# Nanobody variants against the cellobiose-specific PTS IIB component

The starting design is a nanobody (VHH) that sits on a mostly helical surface of its target, the cellobiose-specific IIB component of a phosphotransferase system (PTS). All structures and binding outcomes here are predicted, not measured.

Target sequence: MIKIMLACSAGMSTSLLVTKMEDAAKENGIEAKIWAISEVNLKNEIENCDVLLLGPQVRYVLGKATEMAKPYNIPVEVINMMDYGRCNGKAVLDRAVELNSSK

Starting nanobody: EVQLVESGGGLVQPGRSLTLSCAASGFTYRTYSMGWYRQAPGKQRELVALIVEDNTDYADSVKGRFTISRDNAKNSIYLQMNSLRPEDTALYYCAKRDVAKVGGKLVLIEYWGQGTQVTVSS

This is the structural model for those sequences.
């Protein structure tokens, strides 16, 4: 089971994307746990995931998040803006699976 | 409901510029994204430029030449198209995606304009 955490500033947009990613995981037989947090909770939550994806709105934390993730060997990436803007759950999920496989 | 009206299309020579406008009016839900799409004859509609909150991105084919911007006071977005090429010829659509909670579930609501024609020809 792959654990995928999304960090964002807040709002309905991230919840919708998580739902779309969960739908894609079910449709493709991928066992995944997918959830979202506010970026202010990164320190408390970072060790709980296998992959950390950042919403475009919080791109500014990429450097800090990457440093926090390093001791845990957790890849960190900002979600592709076009995938985020289309709410393309499958594309975002596929990228997270790829990142986890390339550790 | 949101209504989207595009304007600014026309016939221009290669290498020239155009600015497209998209005015949104009516009741809006919470905006998820706004963007410009285009459809060339015989081709599928493709995403050209996108705004999500304060972030923008572009299709590779237009990066460096096109710029999307927003004026929240006028409920409008714009597409500045520079260094136009014949392959940019298409019907350009404005689109808005809103998020609403309907029956306890989050849904996307998509609004589309009728399009404005851009033709780039000698």
């Amino acid at each position: 089971m792959i654990k995928i955490m999304l960090a964002c500033s807040a709002g309905m947009s991230t919840s919708l994307l998580v739902t779309k990613m969960e739908d894609a995981a079910k449709e493709n037989g991928i066992e995944a746990k997918i959830w979202a947090i506010s970026e202010v909770n990164l320190k408390n939550e970072i060790e709980n995931c296998d992959v950390l994806l950042l919403g475009p709105q919080v791109r500014y934390v990429l450097g800090k998040a990457t440093e926090m993730a390093k001791p845990y060997n957790i890849p960190v990436e900002v979600i592709n803006m076009m995938d985020y803007g289309r709410c393309n759950g499958k594309a975002v999920l596929d990228r997270a699976v790829e990142l986890n496989s390339s550790k | 409901e949101v209504q989207l009206v595009e304007s600014g299309g026309g016939l221009v020579q290669p290498g020239r510029s155009l600015t497209l406008s998209c005015a949104a009016s009516g009741f809006t839900y919470r905006t998820y994204s706004m963007g410009w799409y285009r459809q060339a004859p015989g081709k599928q509609r493709e995403l050209v430029a996108l705004i999500v909150e304060d972030n923008t991105d572009y299709a590779d084919s237009v990066k460096g030449r096109f710029t999307i911007s927003r004026d929240n006071a006028k409920n409008s977005i714009y597409l500045q198209m520079n260094s136009l090429r014949p392959e940019d010829t298409a019907l350009y659509y404005c689109a808005k995606r809103d998020v609403a909670k309907v029956g306890g579930k989050l849904v996307l609501i998509e609004y589309w304009g009728q399009g404005t024609q851009v033709t780039v020809s000698s």

Numbering is sequential along each chain, without an antibody scheme. In the binder's CDR1, Y32 and S33 hydrogen-bond to the backbone of target Y84 and G85, respectively. CDR2 residues L50, V52, N55 and D57 gather around target M81 and M82, with framework L47 against target M82 and R86. In CDR3, V99, L106 and L108 cover target M12 and L16, while R97 lies near the like charge of target R86.

Each variant is made from and compared with the reference, the best design so far.

## 1. I51V

This mutation shortens CDR2 residue I51, which has no stable contact with the target. The variant ranks about level with the starting design, which remains the reference. Valine makes no stable contact either, so the missing methyl group probably matters little to the interface.

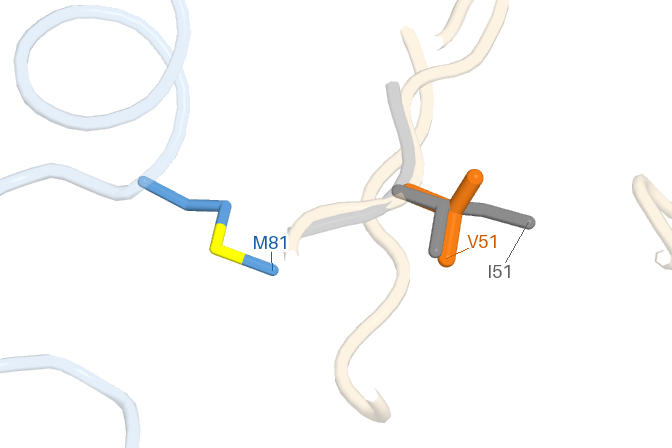
I51V is shown near target M81, with the old side chain gray, the new one orange and the target blue. Each close-up shows one of several predicted models, with close polar atoms joined by dashes; the text counts only contacts that most of the models share.

## 2. S33Q

Glutamine replaces binder S33, the hydrogen-bond partner of the target G85 backbone. The predicted effect is negative, and serine stays. The variant cannot be placed reliably on the target, so its contacts are unknown; the longer amide may be unable to reproduce serine's close-range bond.

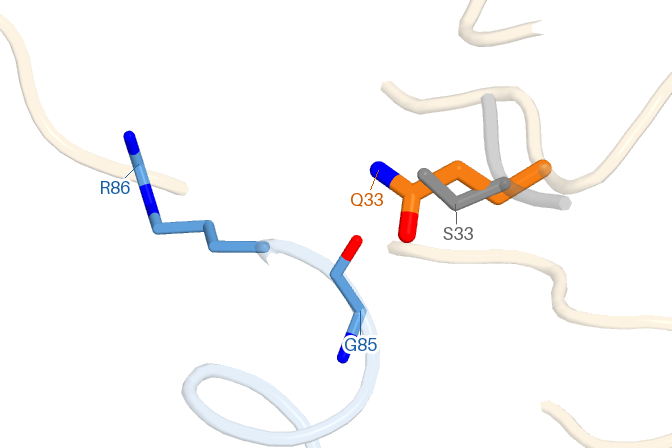
S33Q is shown with target G85 and R86.

## 3. N55L

In CDR2, N55 rests against target M81 and is changed to leucine. The variant is predicted to bind better and becomes the reference. L55 keeps that contact and also reaches target loop residues P56 and Q57. A nonpolar side chain plausibly suits the methionine and proline surfaces better than an amide does.

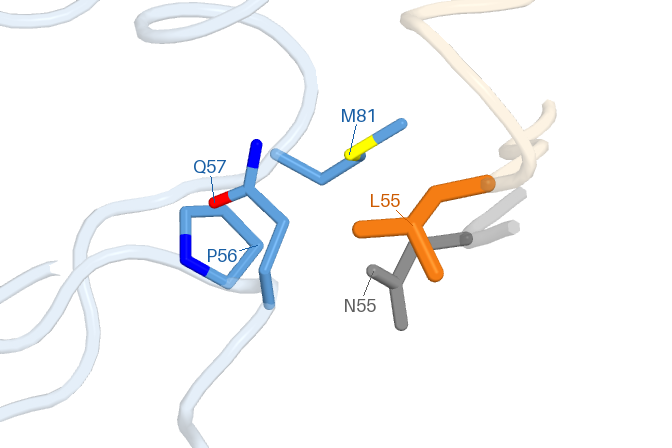
N55L is shown with target P56, Q57 and M81.

## 4. L106R

CDR3 residue L106, which lies against target M12, S15 and L16 in the reference, becomes arginine. The mutation is predicted to be tolerated, without a gain, and is not kept. R106 gives up the packing and hydrogen-bonds to target S15, changes that may roughly cancel.

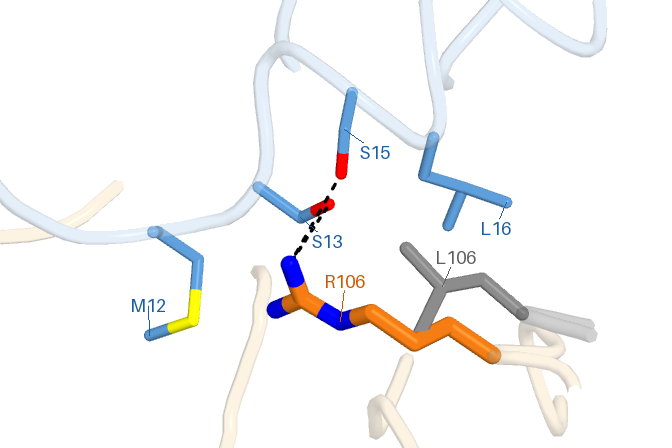
L106R is shown with target M12, S13, S15 and L16.

## 5. V99M

Methionine replaces V99, a CDR3 residue touching target M12 and L16. The ranking is essentially unchanged, so valine remains. M99 holds on to target M12 but exchanges L16 for S13, suggesting that the longer chain moves the packing without improving it.

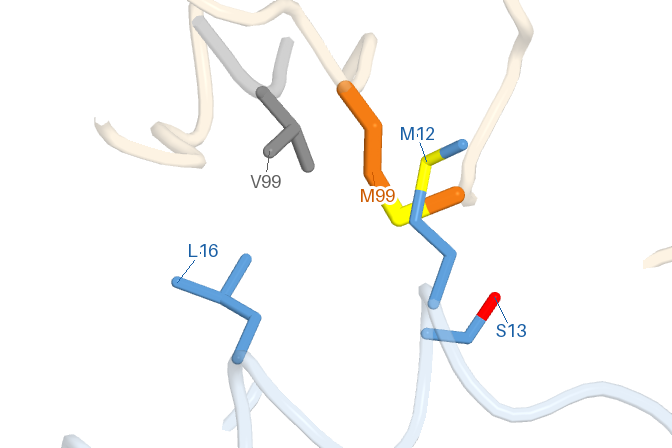
V99M is shown with target M12, S13 and L16.

## 6. Y32S

Binder Y32 lies against target S13, Y84, G85 and C87 and hydrogen-bonds to the Y84 backbone. Replacing it with serine is predicted to be damaging, and the reference stands. No dependable binding pose emerges, but serine is probably too small to fill the space the ring occupies.

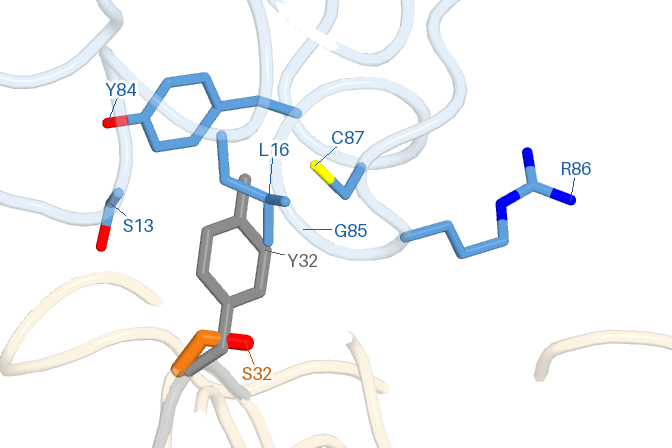
Y32S is shown with target S13, L16, Y84, G85, R86 and C87, with the variant laid onto the earlier design's pose.

## 7. R30L

In CDR1, R30 touches target M12 and is mutated to leucine. The predicted effect is neutral, and arginine is retained. L30 touches the same methionine, which suggests that this contact relies on the side chain's hydrocarbon portion and has little need of a charge.

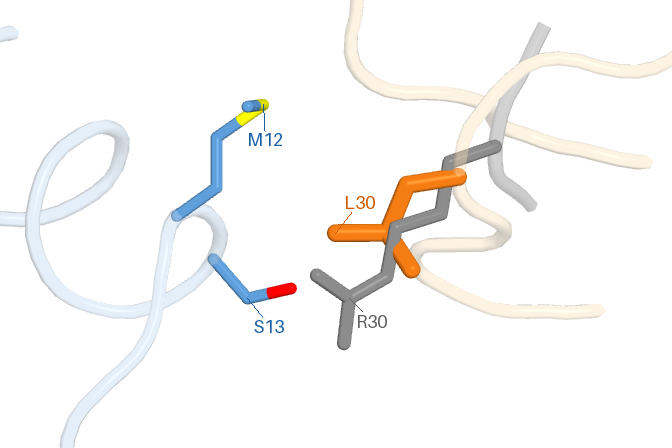
R30L is shown with target M12 and S13.

## 8. R97Y

Tyrosine replaces CDR3 residue R97, which sits against target R86. This variant ranks higher, and the mutation is carried forward with N55L. Y97 only grazes target G85 and R86, so added packing is an unlikely explanation. The gain may come partly from relieving repulsion between two positive charges.

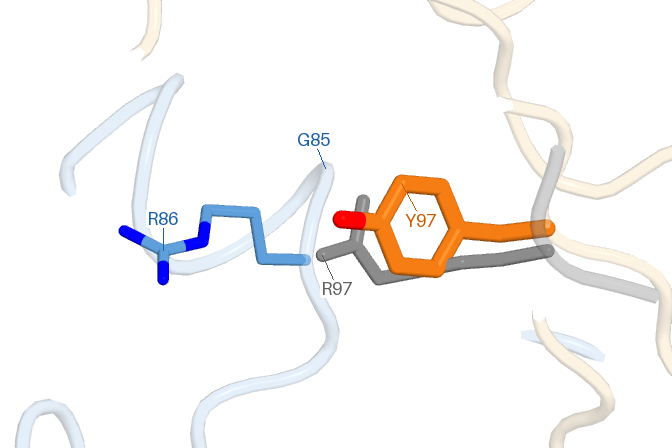
R97Y is shown with target G85 and R86.

## 9. D57Q

Binder D57, in contact with target M81 and M82, becomes glutamine. The mutation is predicted to diminish binding and is dropped. The glutamine touches only target M81, while binder L50 loses target M82 and binder L47 loses target R86. Binder Y97 gains packing and a hydrogen bond with R86, but these apparently do not make up for the disturbed fit around target M82.

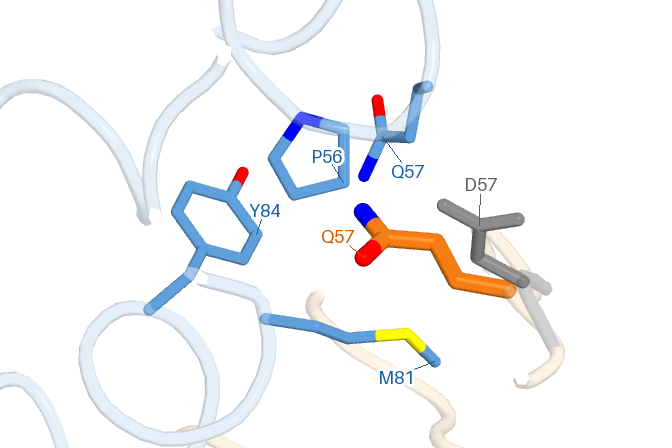
Binder mutation D57Q is shown with target P56, Q57, M81 and Y84, with the old binder laid onto the new pose.

## 10. S33R

Arginine replaces binder S33, which both touches target G85 and bonds to its backbone. The variant ranks about the same, leaving the reference unchanged. R33 still touches G85 and hydrogen-bonds to target S13 instead. Binder Y32 loses its bond to target Y84 and its packing against S13 and G85, so arginine's new bond may be offsetting losses nearby.

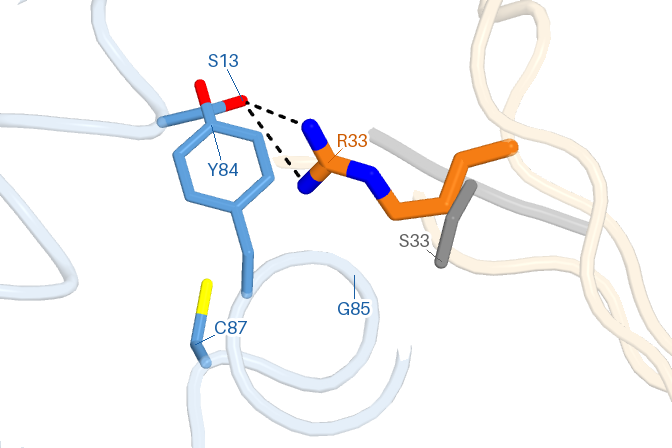
S33R is shown with target S13, Y84, G85 and C87.

## 11. L50W

CDR2 residue L50, seated on target M82 and G85, is changed to tryptophan. The variant is predicted to bind worse, so leucine stays. W50 keeps both contacts and adds target M81, but packing is lost between binder S33 and target G85, and between binder L47 and target R86. The bulky ring may hold its neighbors away from the surface.

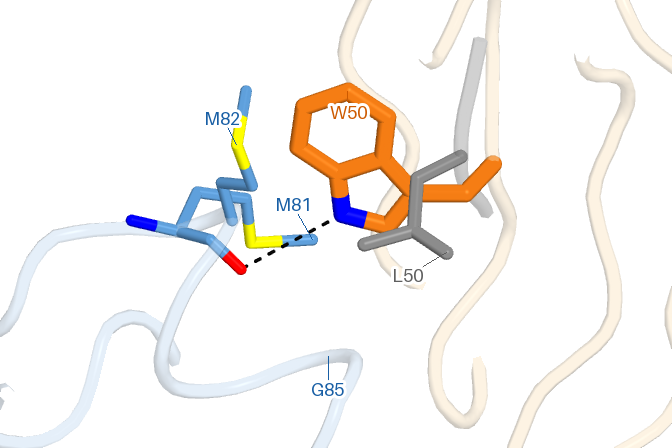
L50W is shown with target M81, M82 and G85.

## 12. V52M

Methionine replaces V52, a CDR2 residue lying against target M81 and Y84. The predicted effect is positive, and M52 joins the reference. It touches the same residues, while binder L50 gains target M81 and binder Y97 settles against target R86. Binder E53 loses a hydrogen bond to target Q57, and binder L106 loses target L16. The flexible chain may improve the local fit, though these mixed changes do not clearly explain the gain.

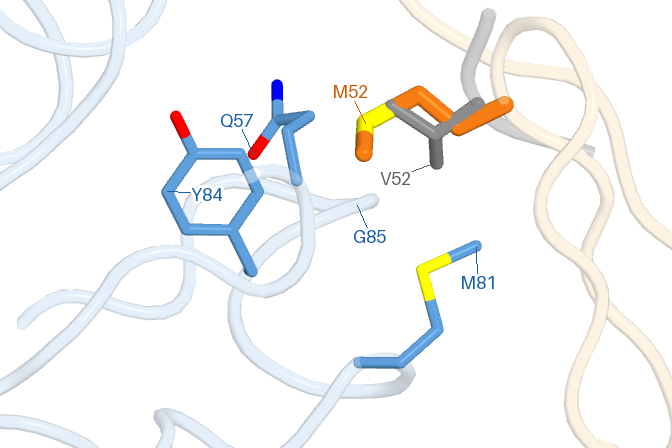
V52M is shown with target Q57, M81, Y84 and G85.

## 13. Y97F

This mutation removes the hydroxyl from binder Y97, which now rests on target R86. The variant ranks lower, and tyrosine is kept. F97 has no persistent target contact; binder L50 also loses target M81, although binder L106 regains target L16. An uncharged ring alone thus seems insufficient, and the hydroxyl may help hold tyrosine beside the target arginine.

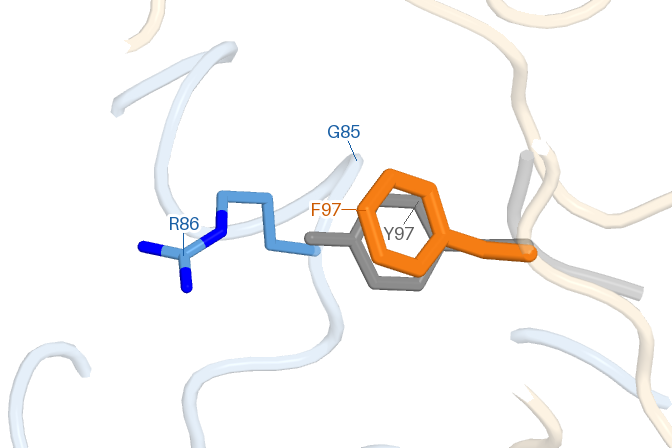
Y97F is shown with target G85 and R86.

## 14. Y32L

Leucine replaces binder Y32, which contacts target S13, Y84, G85 and C87 and bonds to the Y84 backbone. The mutation is predicted to be advantageous and is carried forward. L32 keeps target S13, Y84 and G85, without the hydrogen bond or the C87 contact. Binder M52 gains target P56, and binder L106 gains target S15 and L16. Together with Y32S, this suggests that the position needs nonpolar bulk more than the bond, and that leucine lets other loops sit closer.

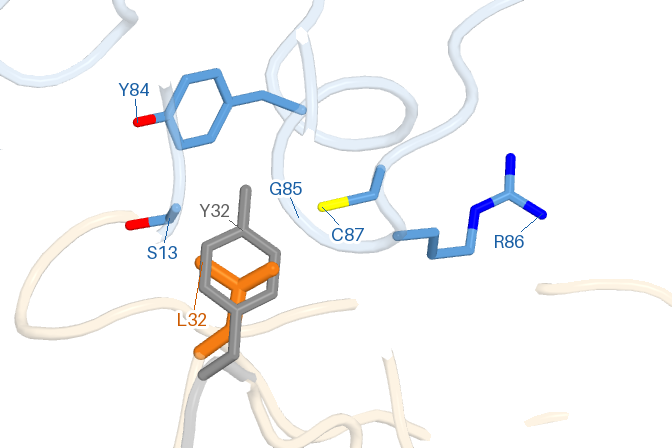
Y32L is shown with target S13, Y84, G85, R86 and C87.

## 15. S33N

Binder S33, still touching target G85 and bonded to its backbone, becomes asparagine. The variant ranks far lower and is set aside. N33 makes no stable contact, binder L32 and L50 both lose target G85, and binder M52 loses target Q57. The amide probably fits poorly against the glycine and, unlike arginine, finds no substitute partner.

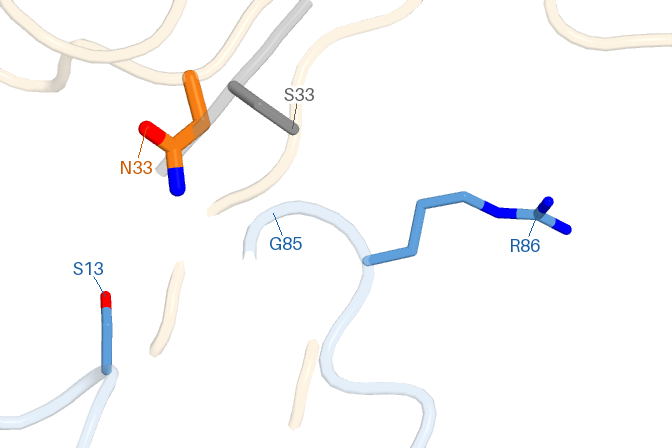
S33N is shown with target S13, G85 and R86.

## 16. L55H

Histidine replaces binder L55, which now lies against target P56 and Q57. The variant is predicted to bind worse, and the reference holds. H55 touches only target Q57. Like the original asparagine, it misses the proline, consistent with a preference for an aliphatic side chain here.

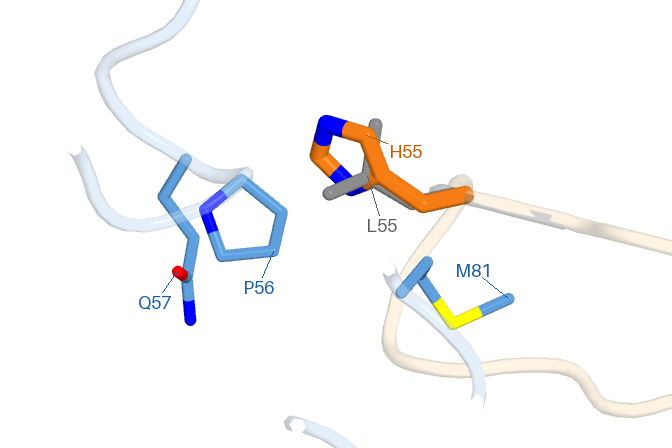
L55H is shown with target P56, Q57 and M81.

## The final design and the target's preferences

The best design combines Y32L, V52M, N55L and R97Y. It ranks far higher than the starting design, and its interface is predicted with confidence.

Final nanobody: EVQLVESGGGLVQPGRSLTLSCAASGFTYRTLSMGWYRQAPGKQRELVALIMEDLTDYADSVKGRFTISRDNAKNSIYLQMNSLRPEDTALYYCAKYDVAKVGGKLVLIEYWGQGTQVTVSS

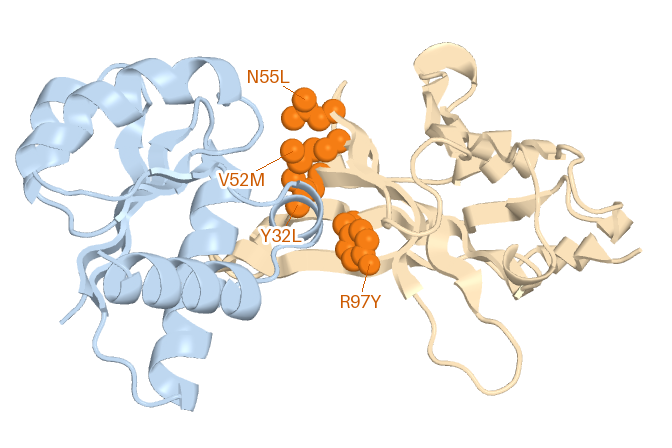
The final complex is shown with the target pale blue, the binder pale orange and the side chains that differ from the start as orange spheres.

The predictions favor a largely nonpolar binder surface over target M81, M82, Y84 and G85, extending to the target's P56 and Q57 loop. Medium-sized hydrophobic side chains carry it: leucine at binder positions 32, 50 and 55 and methionine at 52, supported by framework L47. Binder V99, L106 and L108 cover a second patch around target M12 and L16, where the mutations tried at 99 and 106 are tolerated but bring no predicted gain.

The favored polar groups are specific. Serine at binder position 33 bonds to the target G85 backbone, and only arginine, of the alternatives tried, matches its ranking. Aspartate suits binder position 57, and tyrosine at 97 is preferred beside target R86 over either arginine or phenylalanine.

On the binder, the predictions argue against amides at 33, especially asparagine, and against serine at 32, tryptophan at 50, glutamine at 57 and polar side chains such as asparagine or histidine at 55. Overall, they favor side chains that fill their own space while leaving their neighbors seated on target M82 and G85.